# Minibinder variants against methyl-accepting chemotaxis protein 4

The target is methyl-accepting chemotaxis protein 4 from Hyphomicrobiales.

Target sequence: MIKSKIAVLLITGLSMAGSTTAFAAERGSADEATAMLDKAVAHYQSAGADTALADFSATDKGWQDRDLYVFCFDDAGVTVAHGANAKLIGRDLSGLKDADGKEFVMELVSTGKSGGGWVDYRWPNPVSKKIEPKSSVVKSAGDHICGVGIYK

Starting binder sequence: SKLLREIVEIIKELFKFIKEKGITDPEELEKVYRKYKKKAAELVKKNPDDAEIAGGNDDDDPDVLIVEFKSGKLILFDFADEDALENYENAQ

Computed backbone of the complex, before any changes:
Amino acid sequence: MIKSKIAVLLITGLSMAGSTTAFAAERGSADEATAMLDKAVAHYQSAGADTALADFSATDKGWQDRDLYVFCFDDAGVTVAHGANAKLIGRDLSGLKDADGKEFVMELVSTGKSGGGWVDYRWPNPVSKKIEPKSSVVKSAGDHICGVGIYK
Amino acid sequence: SKLLREIVEIIKELFKFIKEKGITDPEELEKVYRKYKKKAAELVKKNPDDAEIAGGNDDDDPDVLIVEFKSGKLILFDFADEDALENYENAQ
């Protein structure tokens, strides 16, 4: 590929325009997850817990973006909202282990209660349909802990 | 529990079948994973007093089945990962 000729895209390898964005279009970024979480906490505060948690879990309220979605737990690790699997709501996930044997749910809860942060674990990706490495940012939202994760 | 052991045996049969048939094509593997996941899901549905499906029972779902047992224990079964089998065996 000649450095001065954008029009020479004969090789489908690295395209000069947008090829990197095409591969990234299906995955949310850390900044996007943080922004979605901030919006979720603000929504929780303005709409109230019951409305916000229902909205995060509903598929038609704008709380899913590619592989980004909101999830929330109570202090015991019971799911109170989940944007990718509403069947988890009401279930105690505190003892659930990921593929590495990590009991990650109580780490999410404790991290969110301690000023927020990121937690790494393995979880199903709703877009790829596979278990993938995930990193989720969590914060307190009232009496709940809410998060948004990215798939690495 | 008896149901947990039966689900584990279904997953063992899955990976035995894949090895015996030499299946390596990703599209064929996904069909086999879904077939055995469906078999396990039907077993759970036939035993509603022992467990309930918490996720993964539709064809569009990931290659996992999430099951809540009567004890309250929740297990995520990954049909695409043979190494995860030891996690389920230790949960007995």

Every structure and outcome here is a model prediction, not a measurement.

## Variant 1: I66->Q

According to the structural model, I66->Q greatly decreases binding to the target. In the starting binder, I66 on strand 2 rests against target L88; with glutamine, the model cannot place the binder reliably. A polar amide probably suits this hydrophobic contact poorly. The start remains the parent sequence.

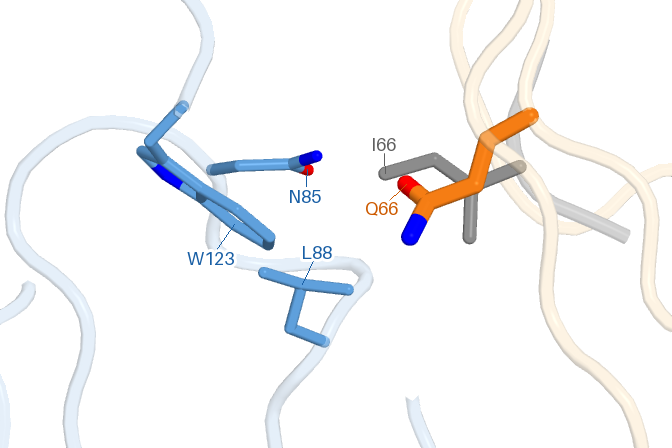
I66->Q near target N85, L88 and W123, with the old side chain gray, the new one orange and target residues blue. Dashes in these pictures mark polar contacts in a single prediction; only those that persist from model to model count as bonds in the text.

## Variant 2: D78->L

D78->L — predicted call: far worse. Binder D78 on strand 3 lies against target I131. Leucine might seem a natural partner for isoleucine, yet no dependable complex emerges, and that contact alone does not explain why. D78 stays.

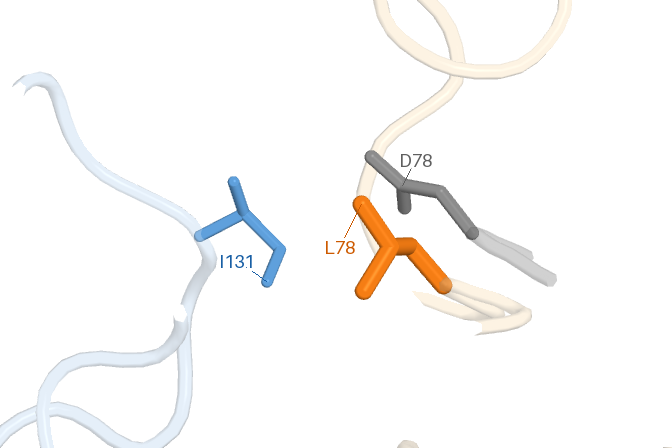
D78->L beside target I131.

## Variant 3: A54->I

The computed verdict on A54->I is greatly improved binding. This strand 1 position keeps its backbone hydrogen bond to target N85 and its packing against R91, and now reaches target L88. The larger hydrophobic side chain plausibly fills space that alanine leaves empty.

Elsewhere, binder D78 and D81 gain salt bridges to target R122, and binder A84 meets target A99. The binder loop gives up hydrogen bonds from N57 and D60 to target K87 and K129, along with the contact between its P62 and target P124. This variant becomes the parent sequence.

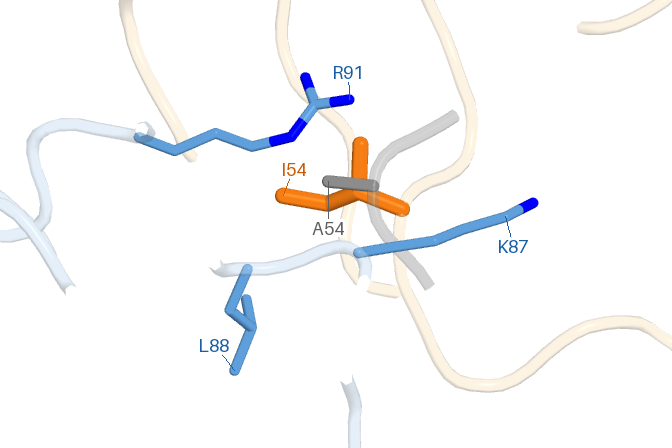
A54->I among target K87, L88 and R91.

## Variant 4: V64->F

With V64->F, the binder is predicted to bind about as strongly as the parent sequence. The strand 2 side chain trades target I131 for P124. Binder E30, D59 and D63 gain contacts with target K130, K87 and K129, respectively, while binder A84 leaves target A99. Gains and losses may cancel, and the mutation is not adopted.

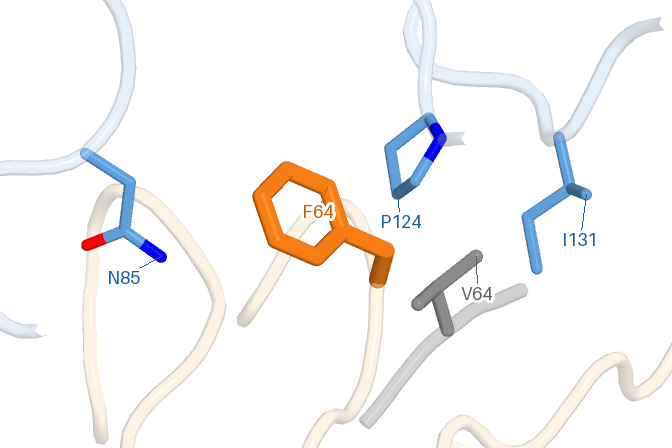
V64->F with target N85, P124 and I131.

## Variant 5: L76->I

The L76->I variant is likely to bind the target about as well as the parent sequence. On strand 3, leucine touches target W123, P124 and I131, whereas isoleucine touches L96 and W123. Binder I54 loses target L88, and binder D78 its bridge to target R122. Either aliphatic shape seems adequate against W123. L76 stays.

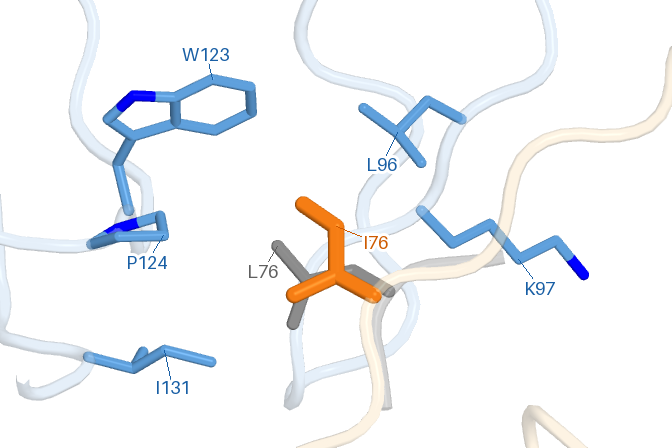
L76->I amid target L96, K97, W123, P124 and I131.

## Variant 6: D63->L

Entry note: the D63->L variant is modelled to bind less tightly than the parent sequence. In this loop, aspartate only grazes target K130 and leucine only grazes K129; binder A84 also loses target A99. Removing a negative charge near these lysines may cost attraction even without close contact. D63 stays.

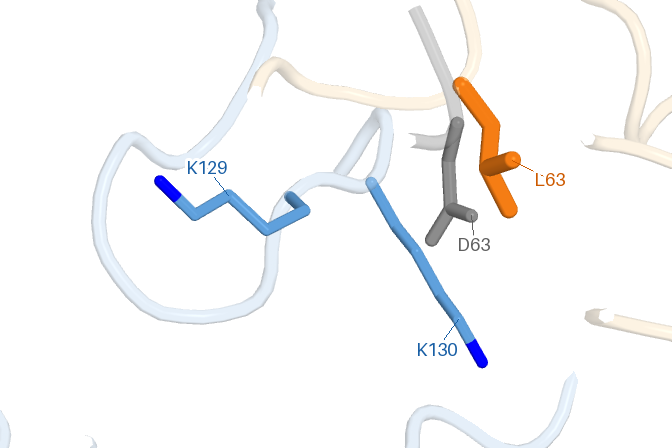
D63->L near target K129 and K130.

## Variant 7: I54->M

According to the structural model, I54->M leaves binding essentially unaffected. Methionine preserves the contacts with target N85 and R91 but leans on K87 instead of L88. Binder E30, D59 and D63 pick up contacts with target lysines. Another sizeable nonpolar side chain apparently serves as well, and the parent sequence keeps I54.

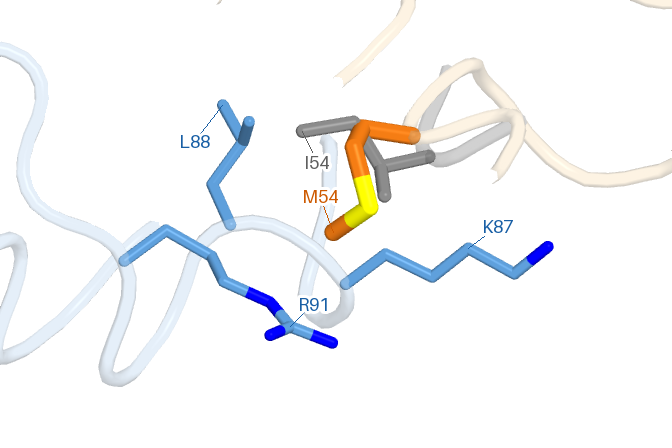
I54->M with target K87, L88 and R91.

## Variant 8: D81->L

D81->L — predicted call: far worse. The loop aspartate forms a salt bridge with target R122, while leucine merely brushes target A99, which binder A84 no longer contacts. The likely cost is a lost charge pair with little packing in return. The mutation is dropped.

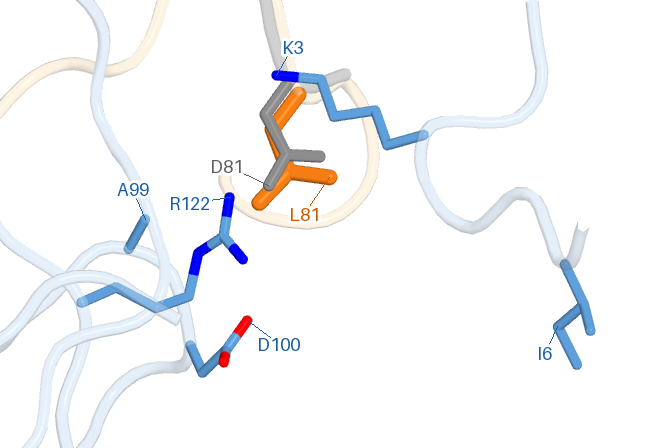
D81->L near target A99, D100 and R122.

## Variant 9: D83->K

The computed verdict on D83->K is improved binding. Binder D83 on helix 3 has no stable partner, but lysine forms a salt bridge with target D100. That attraction appears to outweigh repulsion from nearby target R122. K83 joins I54 in the parent sequence.

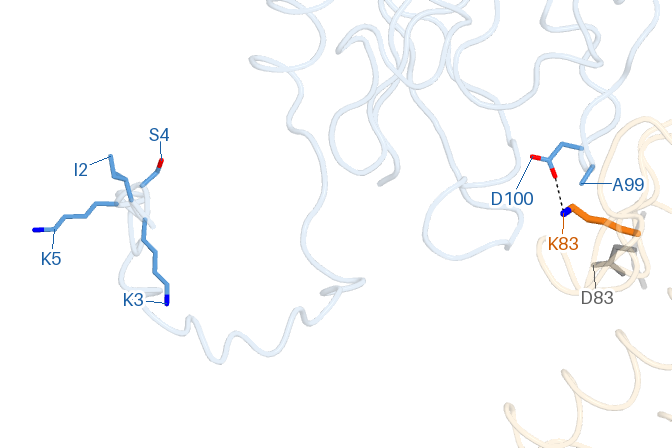
D83->K with target A99, D100 and the stretch from I2 to K5.

## Variant 10: P62->R

With P62->R, the binder is expected to bind about as strongly as the parent sequence. The loop proline hardly reaches target K129, whereas arginine lies against it. Any packing benefit may be offset by bringing positive charges together. P62 stays.

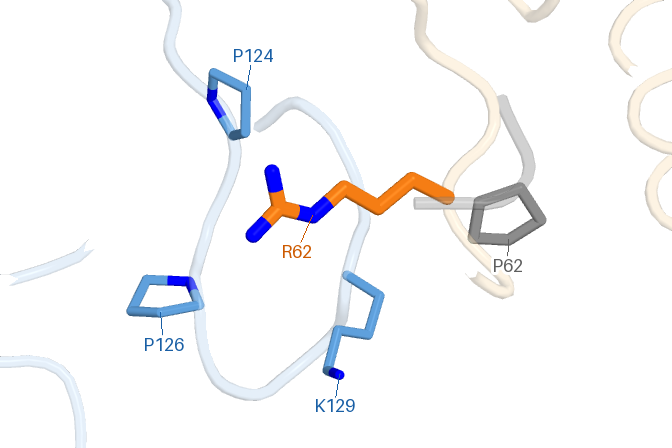
P62->R beside target P124, P126 and K129.

## Variant 11: L74->G

The L74->G variant is predicted to bind far less avidly than the parent sequence. Leucine on strand 3 sits against target L93. Glycine loses that contact and makes a main-chain hydrogen bond with target K97, which apparently cannot replace hydrophobic packing. Its flexibility may also loosen the strand. The mutation is dropped.

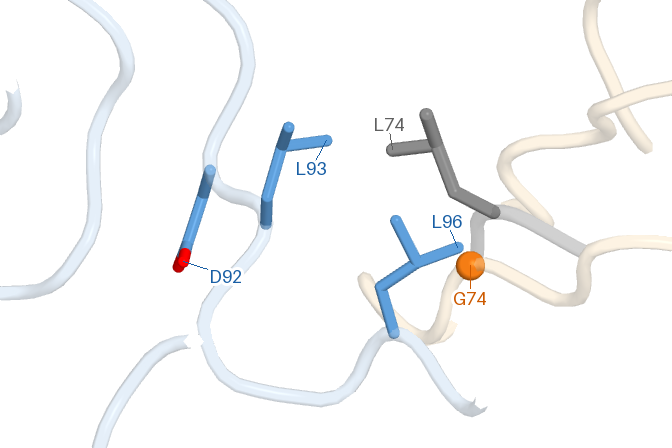
L74->G near target D92, L93 and L96.

## Variant 12: D78->S

Entry note: the D78->S variant is modelled to bind less tightly than the parent sequence. Serine loses the salt bridge to target R122 and only skims target I131, which also loses contact with binder L76. A small neutral group seems to supply too little charge and surface here. D78 stays.

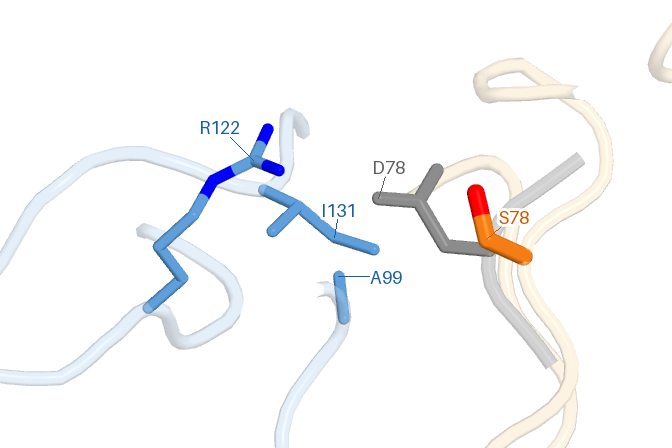
D78->S with target A99, R122 and I131.

## Variant 13: I54->D

According to the structural model, I54->D sharply decreases binding. Isoleucine engages target N85, L88 and R91, but aspartate yields no trustworthy bound arrangement. Despite the nearby arginine, this site probably calls for nonpolar packing, where burying a carboxylate is costly. I54 stays.

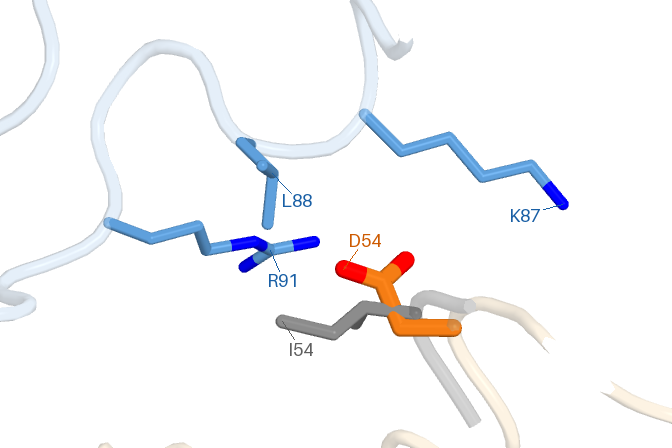
I54->D among target K87, L88 and R91.

## Variant 14: D78->W

D78->W — predicted call: worse. Tryptophan spreads across target A99, R122 and I131 but cannot form aspartate's salt bridge with R122. Together with the leucine and serine results, this suggests that a compact acid suits the position better than extra bulk. The parent sequence is unchanged.

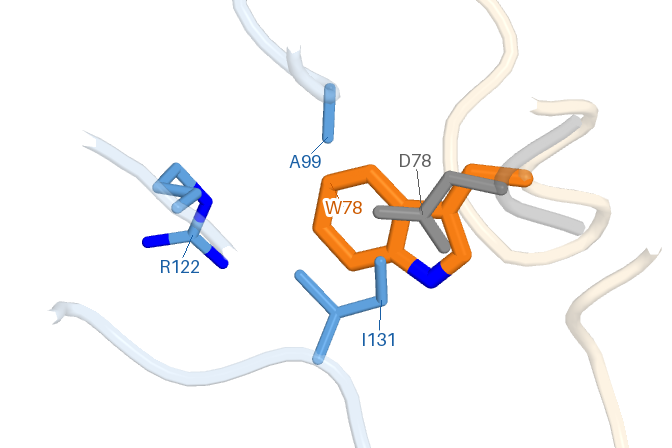
D78->W beside target A99, R122 and I131.

## Variant 15: D63->N + L74->Y

The computed verdict on D63->N + L74->Y is greatly reduced binding. Binder N63 grazes target K130 as aspartate does, but without the charge. Binder Y74 extends beyond target L93 to R91, D92 and L96. Lost attraction or crowding by the ring could be responsible, and the pairing does not separate them. Neither mutation is kept.

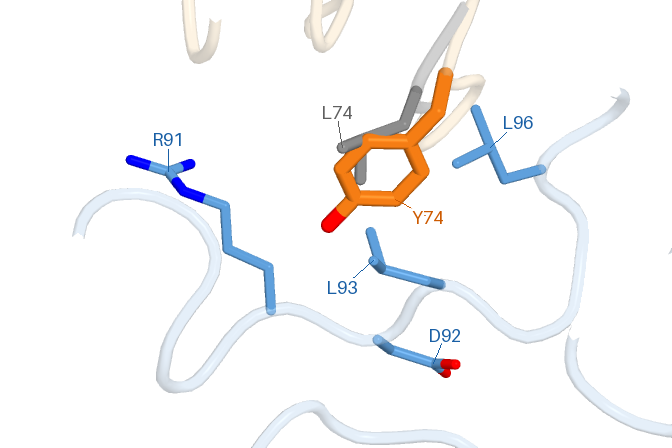
L74->Y with target R91, D92, L93 and L96.

## Variant 16: V64->F

Evaluated with K83 now present, V64->F gives a binder predicted to bind more strongly than the parent sequence. The ring keeps valine's contact with target I131 and adds P124, K129 and K130. Binder D59 gains a salt bridge to target K87, binder D63 meets target K129, and binder E30 trades its bridge with target K130 for packing.

In variant 4, the same mutation gives up I131 and is neutral, so its value seems to depend on the surrounding sequence. F64 is carried forward.

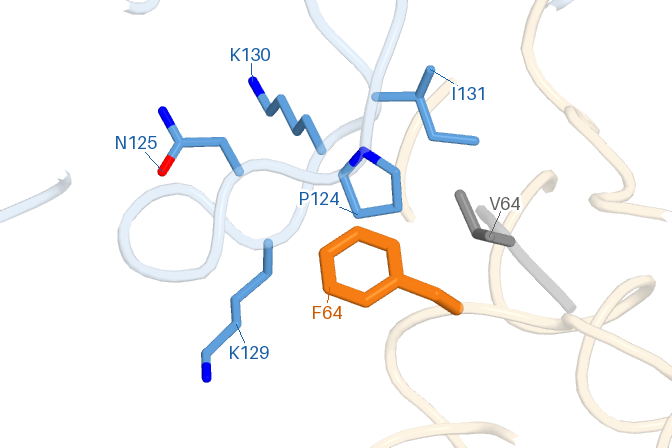
V64->F amid target P124, N125, K129, K130 and I131.

## Variant 17: N57->E + L74->V

The N57->E + L74->V variant is expected to bind more avidly than the parent sequence. Binder loop residue N57 scarcely meets target K87, and E57 has no lasting contact. Binder V74, like leucine, rests on target L93.

Elsewhere, binder I66 gains packing against target L88 and W123, and binder E30 returns from packing to a salt bridge with target K130. Binder D59 and D63 lose their contacts with target K87 and K129. The interface may settle into a better fit, but neither mutation can be credited alone. Both are kept.

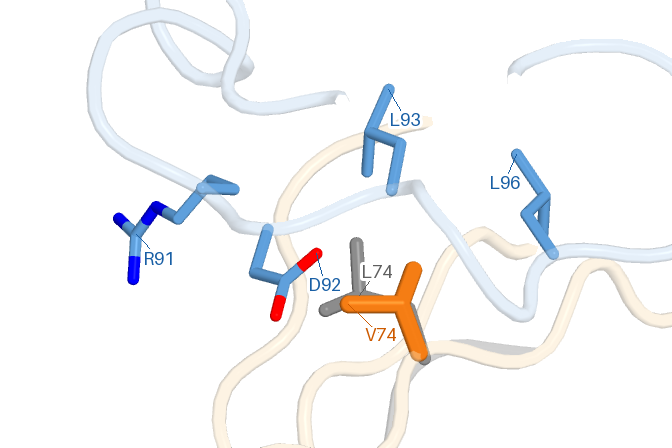
L74->V near target R91, D92, L93 and L96.

## Resulting design

The best design carries A54->I + N57->E + V64->F + L74->V + D83->K and is predicted to bind far better than the start.

Final sequence: SKLLREIVEIIKELFKFIKEKGITDPEELEKVYRKYKKKAAELVKKNPDDAEIIGGEDDDDPDFLIVEFKSGKVILFDFADEKALENYENAQ

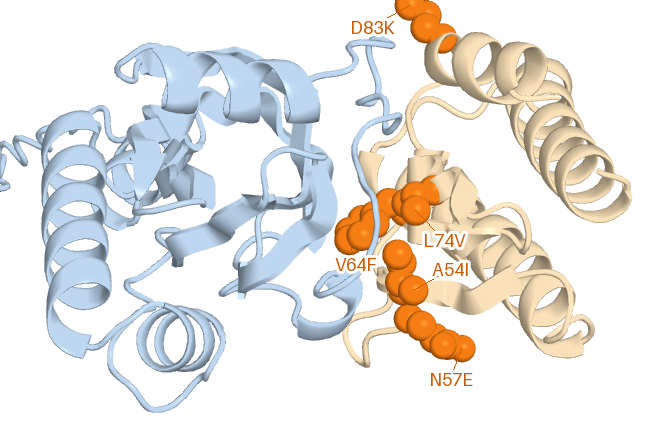
The final complex, with the target pale blue, the binder pale orange and side chains that differ from the start as orange spheres.

## What this target wants from a binder

The predictions favor a hydrophobic face across the binder's strands. Position 54 does best with a sizeable nonpolar residue, isoleucine or methionine, beside target R91, while binder I66 covers target L88 and W123. Leucine or isoleucine at binder position 76 also meets W123, and leucine or valine at 74 meets target L93. Phenylalanine at binder position 64 helps in the setting where it reaches both target P124 and I131.

Around this face, the predictions favor complementary charges: binder E52 and E68 pair with target R91, binder E30 and D63 with target K130, and binder D60 with target K129. Binder D78, D81 and K83 also outperform the alternatives tried. Their salt bridges are absent from the final model, however, where D81 sits near the like-charged target D100, so the reason is less certain.

The predictions argue against polar residues at binder positions 54 and 66, glycine at 74, the D63->N + L74->Y combination, and replacing the acids at 63, 78 or 81 with hydrophobic residues. Touching more of the target does not by itself improve predicted binding.